# Reshaping a minibinder against the toxin CcdB

A lone phenylalanine supplied the only aromatic ring in this binding site on the toxin CcdB from Rhodospirillales. Around it lay aliphatic side chains, a loop rich in small residues and a polar edge. A 67-residue minibinder covered this surface with two helices.

Target sequence: MAQFDVYANPVAGMEGGAPFVVDVQSDHLAGLPTRMIMPLAALDDCQPLRHLNPPMEVGDERFALMTQFMAAVPRQVLGTPVGSLADQRALILAALDFLFTGI

Starting binder: MTNREKYIAAYERFKQAPRGWGKALEETGDPNSPETRAALRVYLKADRDLERAWRRALAGLEEDDDN

Predicted structure:
């Protein structure tokens, strides 16, 4: 479990909805019982806002980062990571800056 | 319906929400134009319904972790 790890969406997995979530919580906070996550929705399924919902590459596919849907979940509901967005952390951090500051 | 099924259904409505509020804003240059407001209102309702369904489904997962 590491910051920016990608998991199957614990609500519905691949059965519908956003297929993945990304863990955006700092590794310094690994002792907390929850992880802060954001859904990754297929780009064609949504109307992404330019700065708030940047495209994220997971494997060979692209998803919108649904930054404004962030939520805490118990860490036990997150299974084995299926990927990582650590190499795209700058886009995720910029989306968080935009969410909170509008810049 | 289960909370999972409600989330999937709300996501389908969100997916099918009319597109065009961003285009309307670009074409009018006015976030308050009637065209931009009408398109945005439909999108925001679908977004709000999805967010509620999402958060409700997540809360159900937390209840299942009770030991």
């Amino acid at each position: 479990m590491a910051q920016f790890d990608v998991y199957a969406n614990p609500v519905a997995g691949m059965e519908g909805g956003a297929p993945f979530v990304v863990d955006v919580q700092s590794d310094h906070l690994a002792g907390l019982p929850t992880r802060m996550i954001m859904p990754l929705a297929a780009l064609d399924d949504c109307q992404p806002l330019r700065h708030l919902n940047p495209p994220m590459e997971v494997g060979d596919e692209r998803f919108a980062l649904m930054t404004q849907f962030m939520a805490a979940v118990p860490r036990q509901v997150l299974g084995t990571p299926v990927g990582s967005l650590a190499d795209q952390r700058a886009l995720i951090l910029a989306a968080l800056d935009f969410l909170f500051t509008g810049i | 319906m289960t909370n999972r099924e409600k989330y999937i259904a709300a996501y389908e409505r969100f997916k099918q929400a009319p597109r065009g509020w961003g285009k309307a804003l670009e074409e009018t240059g006015d976030p308050n134009s009637p065209e931009t407001r009408a398109a945005l209102r439909v999108y925001l309702k679908a977004d709000r319904d999805l967010e509620r369904a999402w958060r409700r489904a997540l809360a159900g997962l937390e209840e299942d972790d009770d030991n």

Every structure and outcome here was predicted by computer, and none was checked by experiment. Each mutant was made from, and compared with, the parent sequence, meaning the best design up to that point. All swaps were in the binder.

## Mutant 1: I8->L

I8, on the first helix, rested against target loop residues A12 and G16. Swapping it for leucine made no appreciable difference in the prediction, and the parent sequence was kept. Leucine reached the same partners, suggesting that either branching pattern suited this spot, although binder Y7 lost its hydrogen bond to target N9 and its contact with A12.

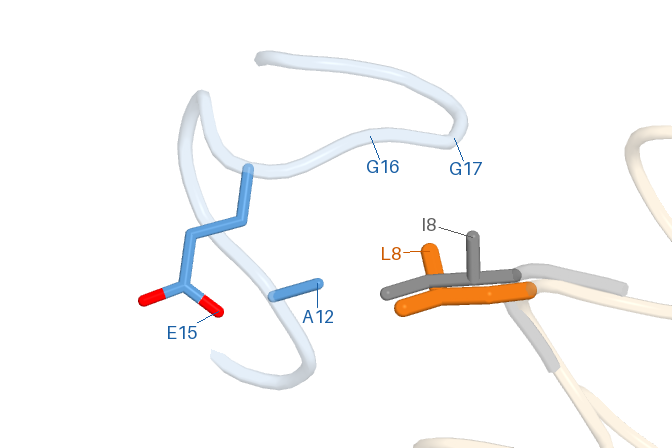
I8->L beside target A12 and G16, with the old side chain gray, the new one orange and target residues blue. Only one of the repeated predictions is pictured each time, with dashes for its possible hydrogen bonds; the text counts only contacts that most of the models share.

## Mutant 2: I8->K, A57->D, L58->G, D65->P

I8 touched target A12 and G16. On the second helix, A57 and L58 met target V11, L58 also reached V73, and D65 grazed P74, Q76 and V77. The predicted effect was strongly negative, with no reliable placement of the binder. Charges beside nonpolar surface could have been responsible, as could glycine and proline, which both tend to destabilize helices.

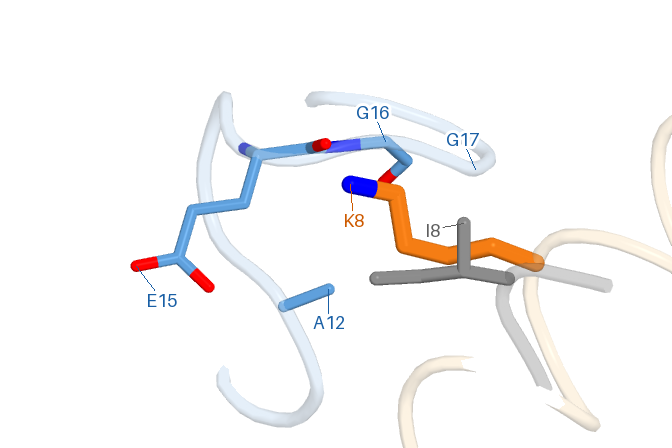
I8->K near target A12 and G16, overlaid on the parent's pose.

## Mutant 3: W21->L, Y43->N, L50->F, W54->V

W21 and Y43 contacted target Q47, with W21 also reaching L49, and L50 leaned on the target's phenylalanine, F69. Binder W54 sat among target N9, V11, I37, P39 and F69. This mutant came out far behind, and its contacts could not be trusted. Removing three aromatic side chains probably cost much of the packing, though no single swap could be blamed.

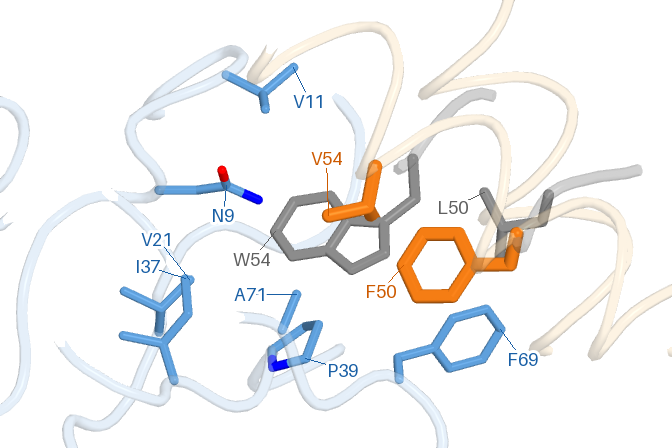
W54->V and L50->F near target I37, P39 and F69, overlaid on the parent's pose.

## Mutant 4: R19->K, D47->N

R19 hydrogen-bonded to the backbone of target D44 and C46 and touched Q47, while binder D47 lay against target F69. The prediction was essentially unchanged, so neither swap was retained. Lysine only brushed target D44, asparagine kept the F69 contact, and binder Y7 lost its bond to target N9. The arginine's hydrogen bonds apparently added little.

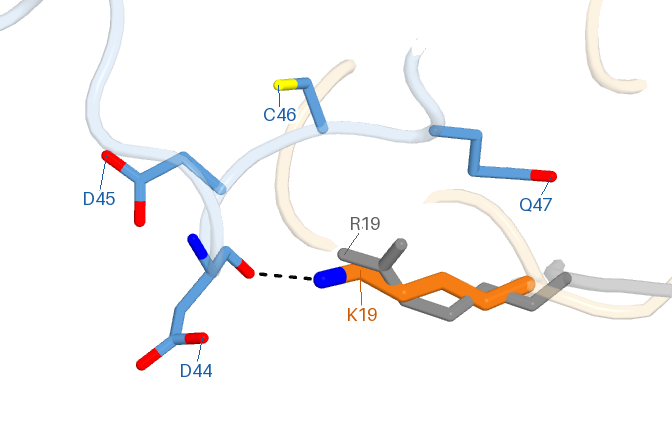
R19->K beside target D44, C46 and Q47.

## Mutant 5: I8->L, R19->K, L40->H, D65->S

I8 and R19 held the contacts already described, L40 had no lasting partner, and D65 skimmed target P74, Q76 and V77. The combination was computed to be favorable and became the parent sequence.

S65 settled against target Q76 and L8 kept the loop contacts, while K19 and H40 made no steady contact. Binder Y7 lost target N9 and A12, and binder W21 lost a hydrogen bond to target Q47. Since the first two swaps had appeared in neutral mutants, S65 or H40 may have mattered more, but neither was tested alone.

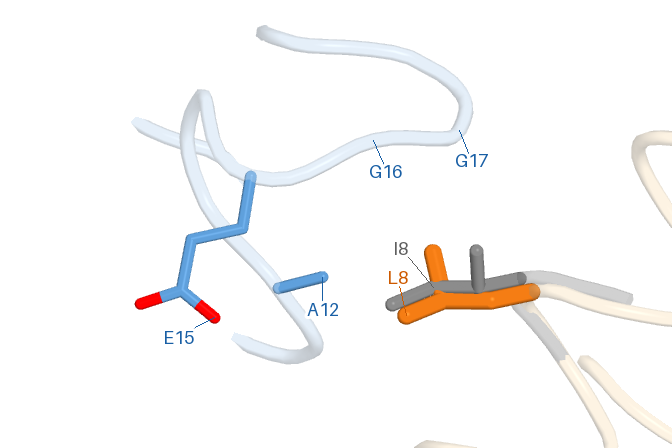
I8->L against the target loop carrying A12, E15 and G16.

## Mutant 6: E51->D, E62->A

E51 lay against target F69, and E62 against target P74. Shortening both came out ahead in the prediction, and both swaps were carried forward. Each new residue kept its partner, and binder S65 gained a hydrogen bond to target Q76. Alanine plausibly suited the nonpolar proline ring better than a charged glutamate did, although its share could not be separated from that of D51.

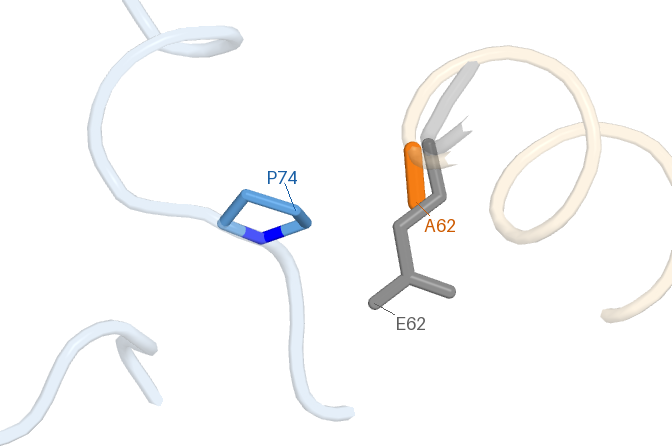
E62->A next to target P74.

## Mutant 7: W54->E, L61->V

Besides filling its largely nonpolar niche, W54 hydrogen-bonded to the backbone of target F69. L61 covered target P10 and V11. The pair was predicted to impair binding severely, and no credible complex emerged. A carboxylate would be costly to bury where the indole had been, and valine may have been too short to cover the loop.

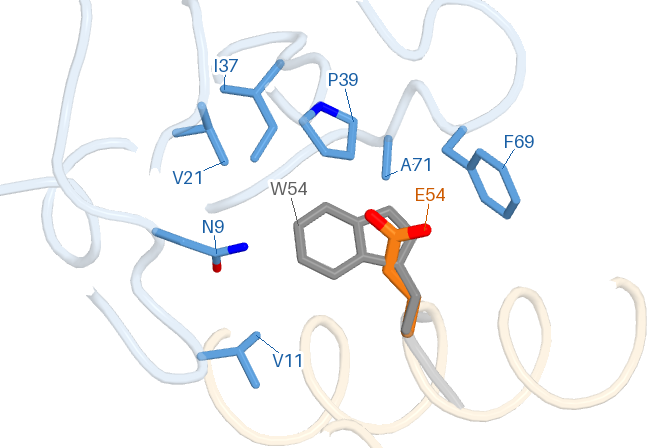
W54->E among target V11, I37, P39 and F69, overlaid on the parent's pose.

## Mutant 8: R4->P, F14->I, D47->N, L61->K

In the current parent, R4 touched target A12 and formed a salt bridge with E15. F14 met target C46, D47 grazed target F69, and L61 covered target P10 and V11. These swaps were computed to be highly unfavorable, leaving the binder's position uncertain. Because D47->N had been tolerated in mutant 4, the lost salt bridge, the lost ring and the lysine beside nonpolar residues were likelier causes.

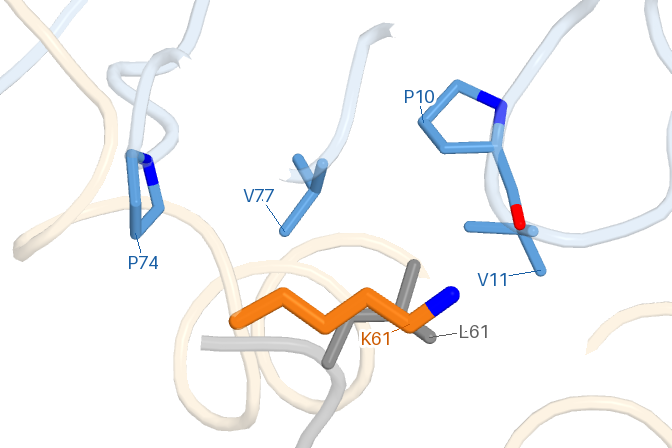
L61->K near target P10 and V11, overlaid on the parent's pose.

## Mutant 9: Y11->Q, F14->S, P18->S, A57->D

Y11 lay over target G17 and A18 and hydrogen-bonded to D45. F14, P18 and A57 touched target C46, Q47 and V11, respectively. The prediction put this mutant far behind and gave no dependable arrangement. Stripping two rings from the first helix, or setting an acid against valine, could each have contributed.

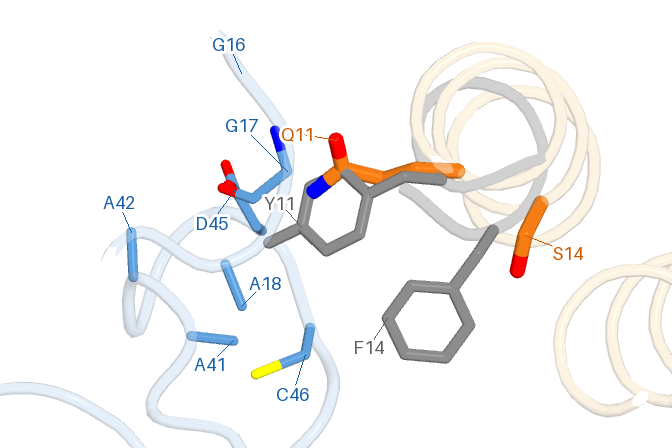
Y11->Q and F14->S near target A18, D45 and C46, overlaid on the parent's pose.

## Mutant 10: R4->L

Here the only swap was at R4, the neighbor of target A12 and salt-bridge partner of E15. Its predicted effect was large and negative. No trustworthy contacts remained to inspect, but leucine could neither pair with glutamate nor donate side-chain hydrogen bonds, so arginine's charge and reach probably mattered.

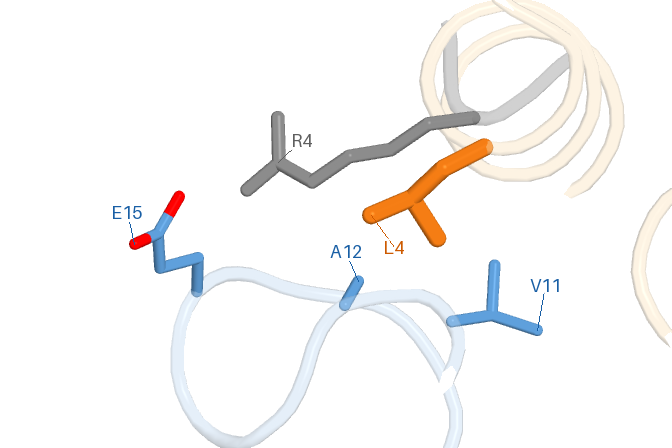
R4->L near target V11, A12 and E15, overlaid on the parent's pose.

## Mutant 11: Y7->F, K15->Q, D51->L, L61->D

Y7 touched target V11 and G17 and hydrogen-bonded to the backbone of A18. K15 formed a salt bridge with target D45, D51 met target F69, and L61 covered target P10 and V11. Together the swaps were predicted to impair binding greatly, and the complex was unresolved. They removed two polar links and put a charge by a nonpolar patch, any of which might have hurt.

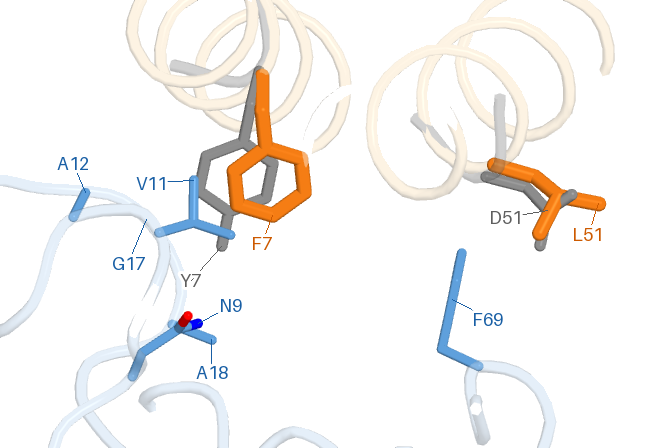
Y7->F and D51->L with target V11, A18 and F69, overlaid on the parent's pose.

## Mutant 12: W54->I

This swap isolated W54, with its broad contact from target N9 and V11 across I37 and P39 to F69. Isoleucine was computed to be very unfavorable, and the binder found no convincing position. Hydrophobicity alone seemed insufficient, as isoleucine lacked both the wide ring and its hydrogen-bond donor.

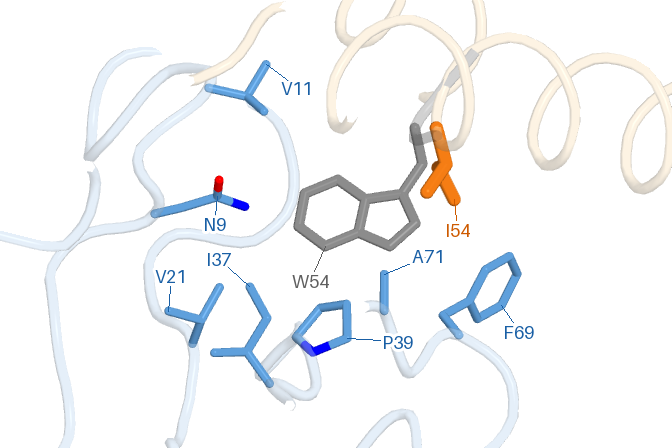
W54->I among target V11, I37, P39 and F69, overlaid on the parent's pose.

## Mutant 13: Y7->T, L58->K

Y7 stretched past target V11 and G17 to the backbone of A18, while L58 contacted target V11 and V73. The mutant fell far behind in the prediction, without a well-defined interface. Threonine was probably too short to stand in for tyrosine, and lysine's charge a poor match for the valines.

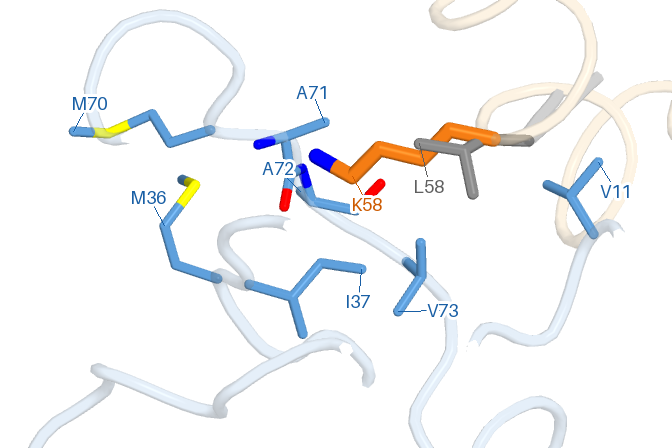
L58->K near target V11 and V73, overlaid on the parent's pose.

## Mutant 14: W54->L

W54, nestled by target I37 and P39 and bonded to the F69 backbone, was next swapped for leucine. The predicted effect was sharply negative, and the binding geometry was uncertain. Leucine generally suits helices better than isoleucine or valine, so their shared failure pointed to the missing indole more than to helix strain.

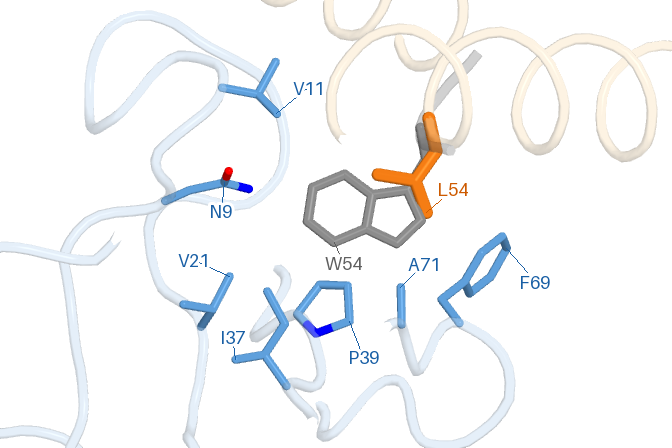
W54->L among target I37, P39 and F69, overlaid on the parent's pose.

## Mutant 15: P18->S

P18, in the first helix, rested against target Q47. Serine was predicted to improve binding and entered the parent sequence.

S18 touched target C46 and made a backbone hydrogen bond to Q47, a link that proline had made in the starting design. Binder R4 and W21 also gained contact with target V11 and Q47, respectively. Removing the rigid ring may have let the backbone fit this edge more closely. The same swap had been part of mutant 9, where its companions presumably masked any benefit.

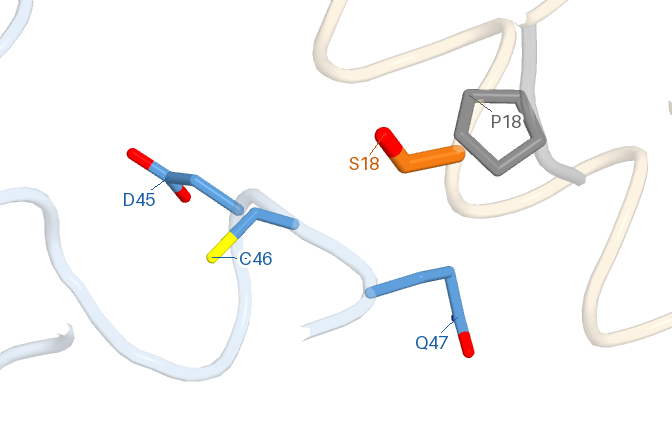
P18->S beside target D45, C46 and Q47.

## Mutant 16: Y7->E, L8->K, Y43->F, L61->F

Y7 and L8 lined the target loop from V11 to A18, Y43 lightly touched target Q47, and L61 covered target P10 and V11. The set was computed to be strongly unfavorable and yielded no reliable complex. Two new charges facing a mostly nonpolar loop offered one explanation, while the effects of the phenylalanines remained unknown.

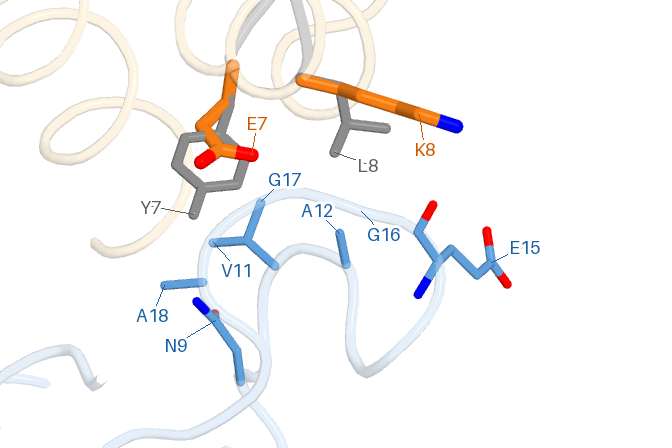
Y7->E and L8->K near target V11, A12, G16 and A18, overlaid on the parent's pose.

## Mutant 17: S18->M, L61->K

S18 engaged target C46 and Q47, and L61 shielded target P10 and V11. This pair came out far behind, with the binder's placement in doubt. Methionine may have crowded the polar edge, or lysine, also present in mutant 8, may have spoiled the nonpolar contact.

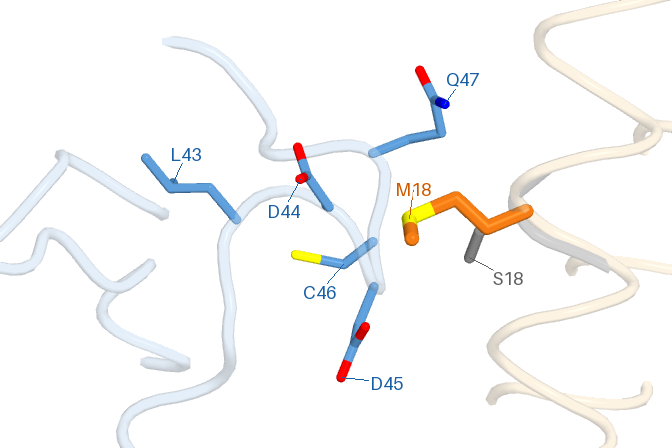
S18->M near target C46 and Q47, overlaid on the parent's pose.

## Mutant 18: L58->S, L61->I

Both leucines bordered target V11, with L58 extending to target V73 and L61 to target P10. A large negative effect was predicted, and no new contacts could be assigned. Small, polar serine seemed the more disruptive choice, but isoleucine's different shape could also have contributed.

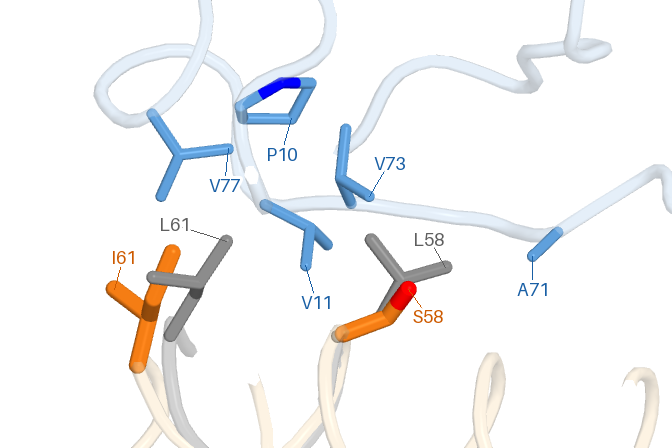
L58->S and L61->I near target P10, V11 and V73, overlaid on the parent's pose.

## Mutant 19: Y11->F, S18->M, L50->Y, L58->F

Y11 hydrogen-bonded to target D45, S18 met target C46 and Q47, L50 touched target F69, and L58 lay by target V11 and V73. The swaps were predicted to impair binding heavily, and the modelled complex was unreliable. Losing the tyrosine hydroxyl while enlarging three interface side chains probably upset the fit.

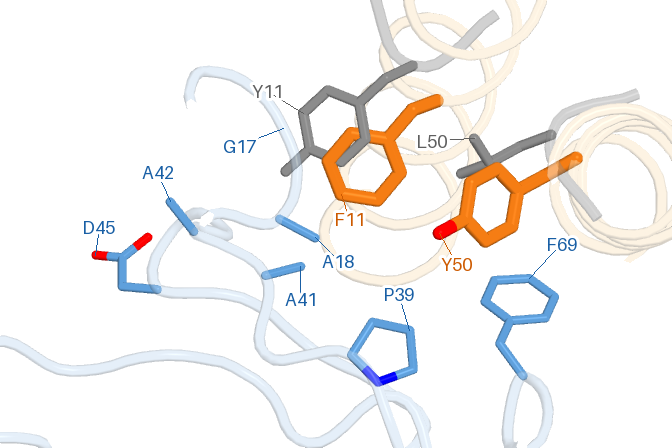
Y11->F and L50->Y with target A18, D45 and F69.

## What the predictions favored

The best design was mutant 15, which came out far ahead of the start and had a confidently predicted interface. It carried I8->L, P18->S, R19->K, L40->H, E51->D, E62->A and D65->S.

Final binder: MTNREKYLAAYERFKQASKGWGKALEETGDPNSPETRAAHRVYLKADRDLDRAWRRALAGLAEDSDN

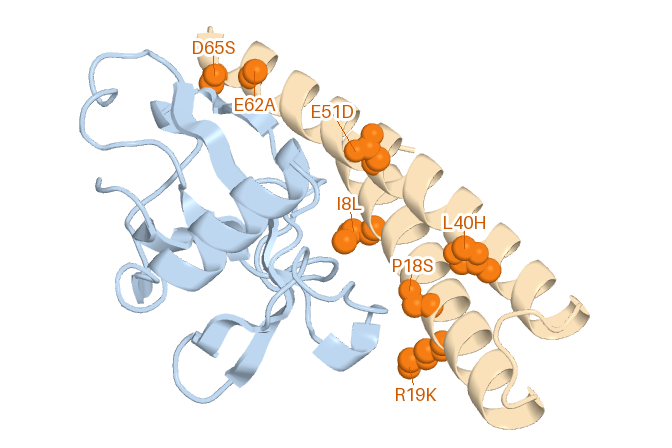
The final complex, with the target pale blue, the binder pale orange and side chains that differ from the start as orange spheres.

The predictions most clearly favored tryptophan at binder position 54, spanning the nonpolar surface and bonding to the backbone of target F69, and arginine at position 4, paired with target E15. Single swaps supported both.

Evidence from combined swaps was less specific. It favored keeping nonpolar A57, L58 and L61 around target V11, L50 against target F69, and F14 against target C46. It also supported Y7 for its bond to the backbone of target A18, and Y11 and K15 as partners for target D45. Binder position 8 accepted leucine or isoleucine.

Gains came mostly at the margins, from smaller side chains: serine at binder position 18 on its own, and D51, A62 and S65 within groups. The predictions argued against shrinking the central aromatic residues, removing the salt bridges or placing charges against the target's nonpolar loop residues.